The target is an AraC family transcriptional regulator from Mangrovactinospora gilvigrisea.

Target sequence: MRTGIVFDALLVSRGIGVCLIEALGESASGPVVFSNLAATAAFLLPAGTFVRGGELPLVGRCAGAGGSVRIPSPLGRGRMEVRWAVRPAAPDHLHSPERLWSAYPAALDIALAGLPPGEADEAREAVLHQVGLLTFH

Starting binder sequence: SLKRFIKFQLQDILKDYGKKMAKKVAEKKFKSAEKNLKRAIKEGADEKEIKYIKLHMMALQEIIDELDQ

Backbone model:
């Protein structure tokens, strides 16, 4: 499905996606799509969230106008490739960019929990710096 | 070092599709990071952005080398 019309998407590694879902909690969650073959999670956002689009290597791919993301078919076709990790609660239910960006510190606490403190701090700083760039993409 | 974090990002690909595919993905990410580095320098990106792109590339190269073993 082409992004930039009905919705935009942030695509991250599936492992990071799981951490973000956990960090967002029940009340703050929007729709999330897992891709089996790409091993990614796509967080669906309002159309126009990403003006430029592109990739932030430590964060993921910003799919805006001119981009695309696979979503589950309403008819169930292609369900083996992609599936809803979090279903839309309503037709217009999408992630808040601010809430999604703000979930990263907690998501990184989960993702980096197994690393030595010095390495965890370095990765956290680098990733959060790029998260700060999302508002300009 | 960003190596362990990048390994975490590649973990599912390595598990599900093996070393050969994980290496291909890491190589593609390395090439993309090289393009980003050149663009960032040309556009006058801040020192931290350039630093983190370089650290990312170093981590990817180390991972690529390990996947060849």

All structures and binding effects described here are inferred by computation, not measured.

Design 1. How do the binder mutations F5L and D12T change predicted affinity relative to the template, meaning the best design so far (here the starting binder)?

Result: It falls far short, with no reliable pose. In the template's first helix, F5 sits among the target's hydrophobic I16, L112, A123 and V127, and D12 forms a salt bridge with target R14. Leucine is smaller and threonine uncharged, so either could be responsible.

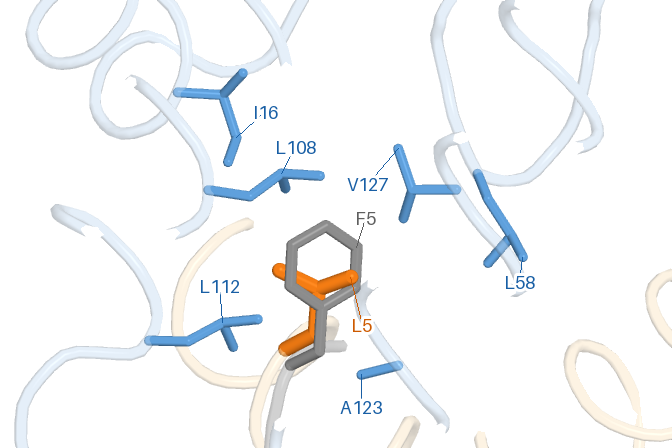
F5L beside target I16, L112, A123 and V127, with the old side chain gray, the new one orange and target residues blue. Dashes in these pictures mark polar contacts in a single prediction; the text follows the consensus of the predictions, so the two can differ.

Design 2. Following F8Y and D16E, how is the binder predicted to compare with the template?

Result: It binds far worse, and its placement is uncertain. In helix 1, F8 lies against target G15, I16 and A111, while D16 also pairs with target R14. The added hydroxyl or the longer acid may fit poorly.

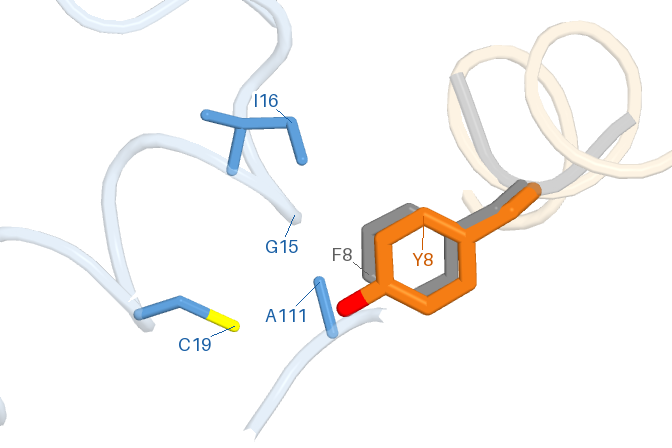
F8Y near target G15, I16, C19 and A111.

Design 3. Do E49L and L55F strengthen or weaken the modelled complex?

Result: They do neither, and the template stays. In helix 3, L49 keeps the glutamate's contact with target L133 and adds target P57 and Q130. L55 only grazed target E122, and F55 finds no lasting partner. Binder Y52 loses its hydrogen bond to target E125, so gains and losses may cancel.

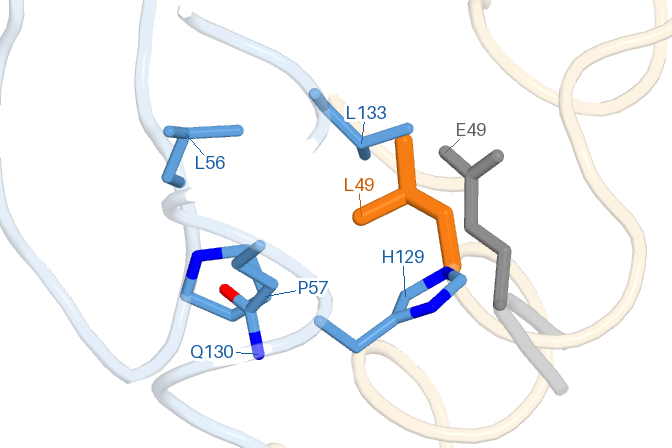
E49L near target P57, Q130 and L133.

Design 4. Would R4Q and E43L be a step backward?

Result: Yes, predicted binding worsens. R4 in helix 1 pairs with target E119 and rests against target L115 and P116, whereas Q4 only brushes L115. In helix 2, L43 gives up the glutamate's salt bridge to target R52. Losing these charge pairs is a plausible cause.

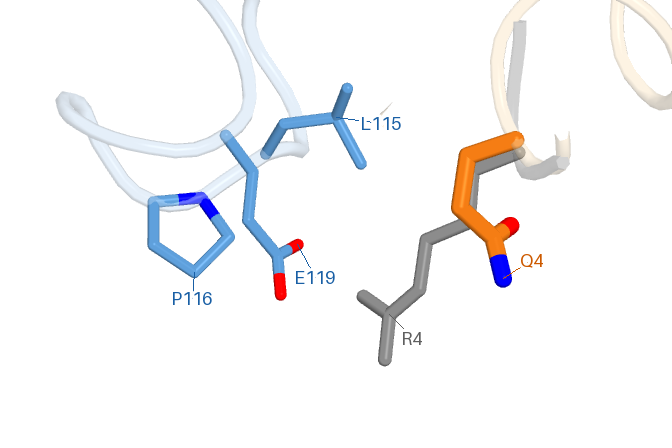
R4Q near target L115, P116 and E119.

Design 5. How does the F8Y, K48V variant compare in predicted affinity?

Result: It closely matches the template, which is retained. Y8 meets target G15, I16 and A111 just as phenylalanine does. V48 in helix 3 still touches target H129 but loses the lysine's salt bridge to target E125. Since tyrosine can fit, D16E becomes the likelier culprit in design 2.

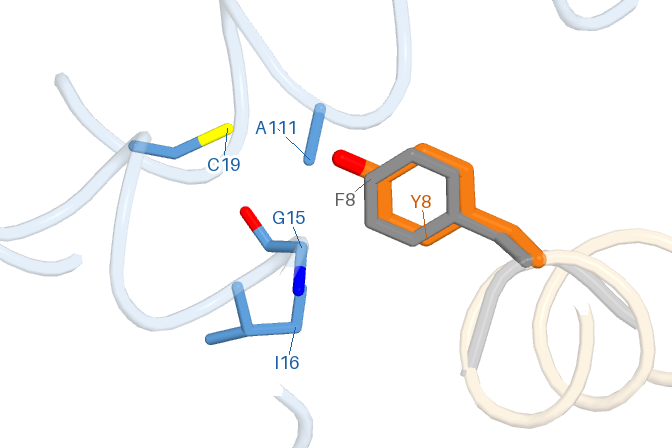
F8Y beside target G15, I16, C19 and A111.

Design 6. Following F8M and E49K, how does modelled binding compare?

Result: It is far worse, with no dependable pose. Flexible methionine replaces the flat ring over target G15, I16 and A111, and lysine reverses the charge beside target L133. The two effects cannot be separated.

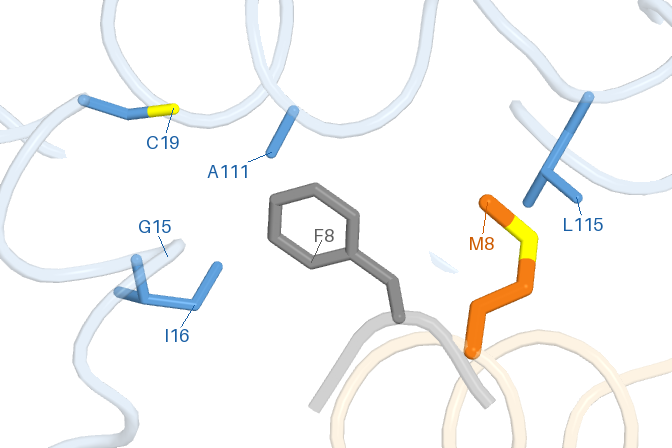
F8M near target G15, I16, A111 and L115.

Design 7. Do Q9E and Y17F strengthen or weaken the predicted complex?

Result: They strengthen it, and both enter the template. In helix 1, E9 trades the glutamine's hydrogen bond to the backbone of target L58 for one to target S13, and also touches target I16. F17 stays against target L37 without the tyrosine's hydrogen bond to the backbone of target N36. A carboxylate suits a serine hydroxyl and phenylalanine suits a leucine, so either could help.

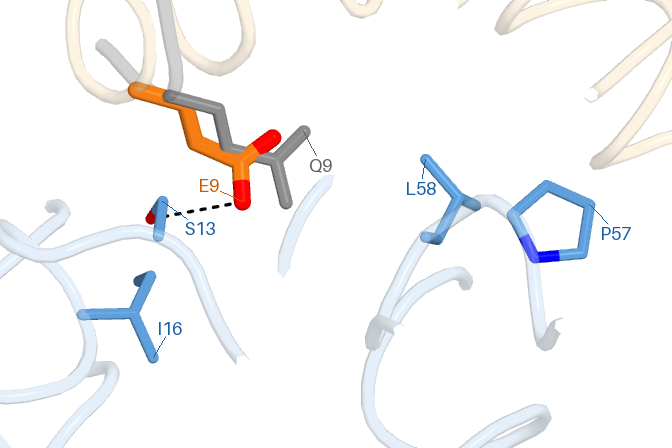
Q9E near target S13, I16 and L58.

Design 8. Would F17M and Y52H set the binder back?

Result: Yes, predicted binding worsens sharply, and no convincing pose emerges. F17 covers target L37, and Y52 in helix 3 lies along target E125, A126 and H129. Both replacements offer less flat surface, which may loosen the fit.

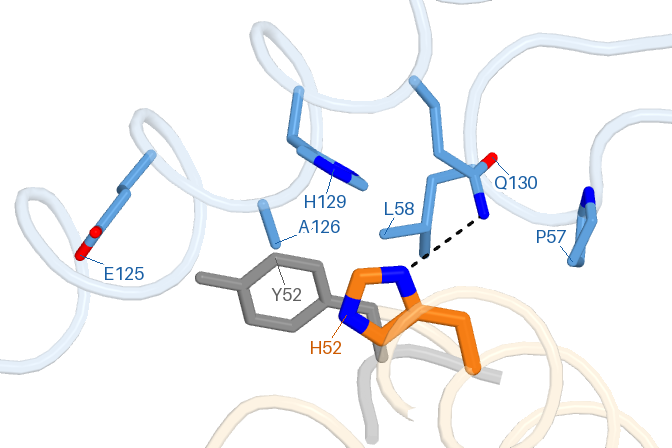
Y52H near target E125, A126 and H129.

Design 9. Where does the L2I, N36H variant stand in predicted affinity?

Result: It falls far below the template. At the start of helix 1, L2 touches target L58, E122 and A123, but the branched I2 reaches only target A126. H36 in helix 2 keeps the asparagine's contact with target P57 and loses target E55. Either loss could matter.

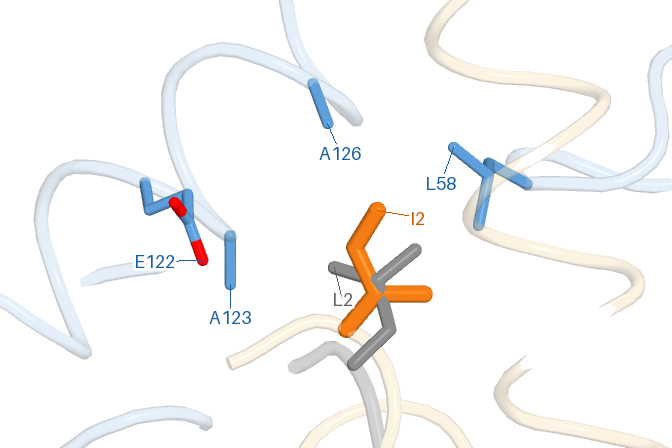
L2I near target L58, E122, A123 and A126.

Design 10. Following E9A and D12E, how is the binder expected to fare?

Result: It binds far worse and cannot be placed reliably. Alanine cannot make E9's hydrogen bond to target S13. E12 keeps its charge, but the extra length may misalign the salt bridge with target R14.

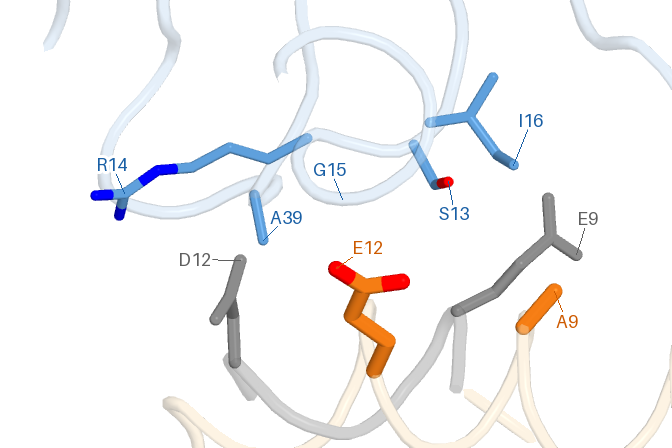
D12E and E9A, laid onto the template's pose, near target S13, R14 and I16.

Design 11. Do F5L and E9Q tighten or loosen the modelled complex?

Result: They weaken it greatly. L5 keeps target L112 and A123 but no longer reaches target I16 or V127. Q9 swaps the hydrogen bond to target S13 for its original one to the backbone of target L58. Since the starting binder accommodates Q9, an underfilled pocket at position 5 is the stronger suspect.

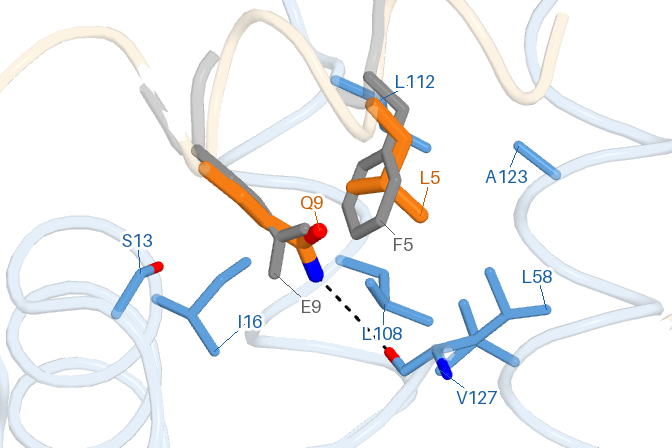
F5L and E9Q near target S13, I16, L58, L112 and V127.

Design 12. Would F8I and L55D be a step backward?

Result: Yes, predicted binding is far worse, with no settled pose. Branched isoleucine may not lie against target G15 and A111 as a ring does. D55 also puts an acid near target E122, which could repel it.

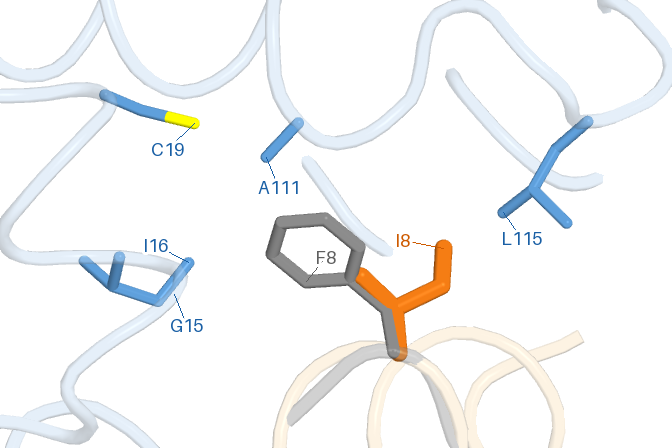
F8I near target G15, I16 and A111.

Design 13. How does the S1M, L2W variant compare in expected affinity?

Result: It falls far short, and its position is unresolved. S1, at the binder's tip, hydrogen-bonds to target E122 through its backbone, which methionine could also do. Tryptophan may be too bulky for L2's place among target L58, E122 and A123, though neither mutation is tested alone.

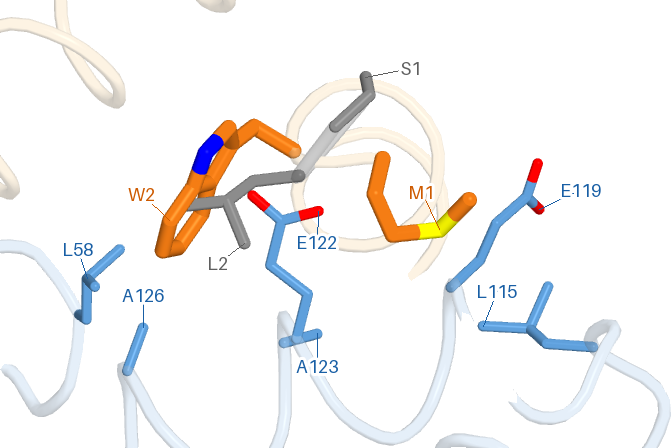
L2W and S1M near target L58, E119, E122 and A123.

Design 14. Following F5Q and D12E, how does predicted binding compare?

Result: It is far worse, without a trustworthy pose. Glutamine brings a polar amide to F5's hydrophobic site by target I16, L112 and V127. The longer acid facing target R14, shared with design 10, may also contribute.

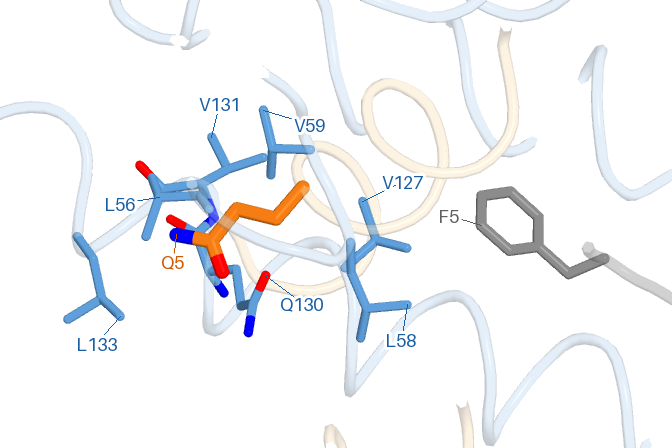
F5Q, laid onto the template's pose, near target L58, V59 and V127.

Design 15. Do L2R and F8I strengthen or weaken the computed complex?

Result: They weaken it severely, leaving no credible pose. Arginine might pair with target E122, but it brings charge to a leucine's place beside target L58 and A123. F8I again removes the ring over target G15.

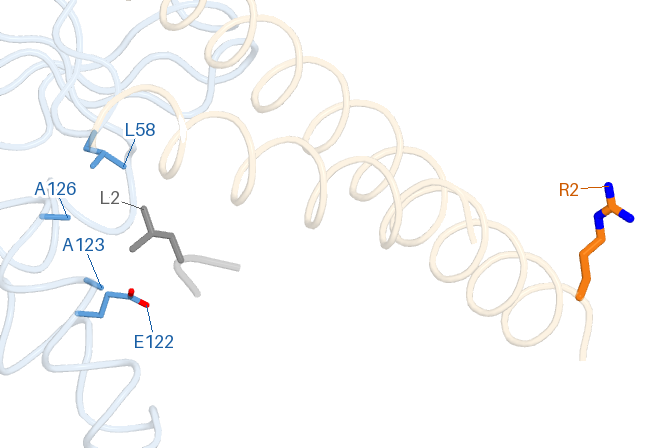
L2R, laid onto the template's pose, near target L58, E122 and A123.

Design 16. Would I13V and Y52W cost the binder ground?

Result: Yes, predicted binding worsens. I13 in helix 1 rests on target A39, while the shorter V13 only skims target A38 and A39. W52 keeps the tyrosine's contacts with target E125, A126 and H129, but binder D46 loses a hydrogen bond to H129. Shorter reach or a bulkier ring could each explain the decline.

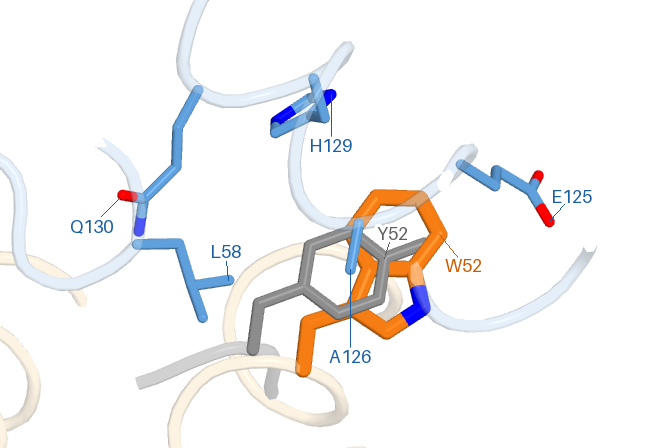
Y52W near target E125, A126 and H129.

Design 17. How does the E9K, S32P variant compare in predicted affinity?

Result: It falls far short, with no reliable placement. Lysine cannot accept a hydrogen bond from target S13 as E9 can. S32 makes little contact with target E55, but proline could distort the binder's helix 2.

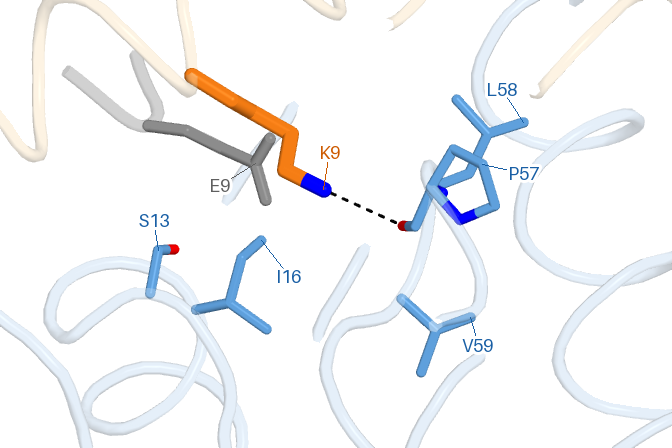
E9K near target S13, I16 and L58.

Design 18. Following L2I and H56S, how is the binder predicted to compare?

Result: It binds better, and both mutations join the template. I2 exchanges target E122 and A123 for A126 and, unlike in design 9, keeps target L58. S56 in helix 3 retains the histidine's contacts with target P57 and L58. Binder F5 gains target L58 and L108 while losing A123, and binder S1 moves its backbone hydrogen bond from target E122 to E119. The smaller serine may leave room for this shift, but its role is not isolated.

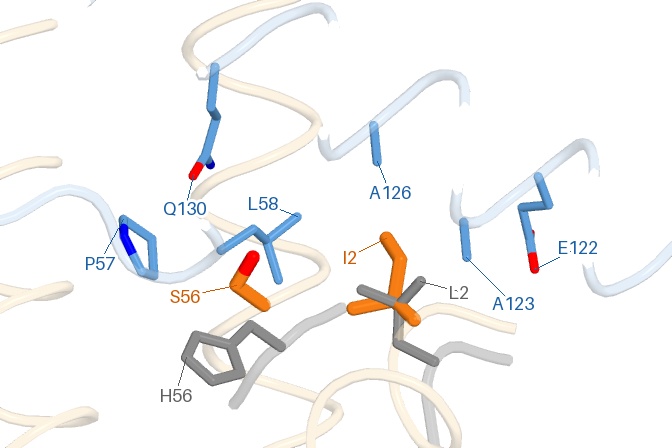
L2I and H56S near target P57, L58, E122 and A126.

Design 19. Do N36H and E49Q strengthen or weaken the modelled complex?

Result: They weaken it. Binder N36 hydrogen-bonds to the backbone of target E55, whereas H36 simply rests against target L56. Q49 keeps the glutamate's contact with target L133. N36H also appears in design 9, which casts suspicion on the histidine without proving it responsible.

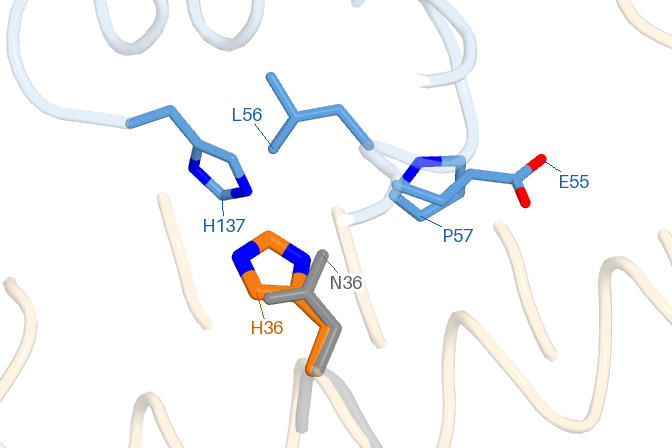
N36H near target E55, L56 and P57.

The best binder is design 18, carrying L2I, Q9E, Y17F and H56S. It has a confidently modelled interface and is predicted to bind far better than the starting binder.

Final sequence: SIKRFIKFELQDILKDFGKKMAKKVAEKKFKSAEKNLKRAIKEGADEKEIKYIKLSMMALQEIIDELDQ

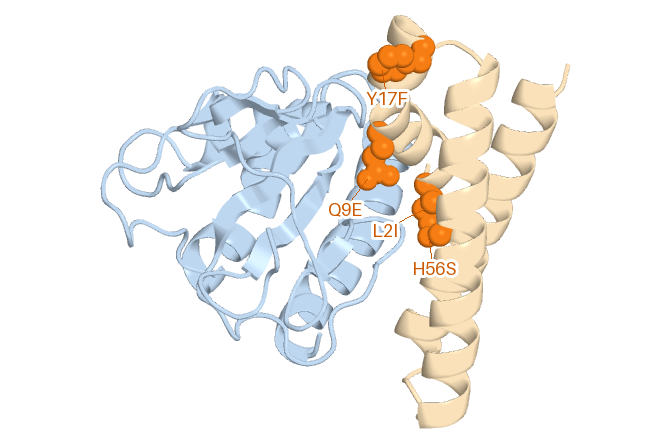
The final complex, with the target pale blue, the binder pale orange and side chains that differ from the start as orange spheres.

What does this target want from a binder? Mutations come in pairs, so preferences at single positions are inferences. The predictions favor a hydrophobic face on helix 1: phenylalanine at position 5 against target I16, L58, L108, L112 and V127, phenylalanine or tyrosine at 8 over target G15 and A111, and phenylalanine at 17 on target L37. At position 2, leucine or isoleucine can serve, the latter when accompanied by S56 beside target P57 and L58.

Around this core, they favor aspartates at binder positions 12 and 16 for target R14, R4 for target E119, E43 for target R52, E9 beside target S13, N36 for the backbone of target E55, and Y52 along target E125, A126 and H129. Binder positions 48, 49 and 55 accept some hydrophobic replacements without predicted gain. The predictions discourage removing the rings at 5 and 8, lengthening the acids that face target R14, putting tryptophan or arginine at 2, and putting histidine at 36.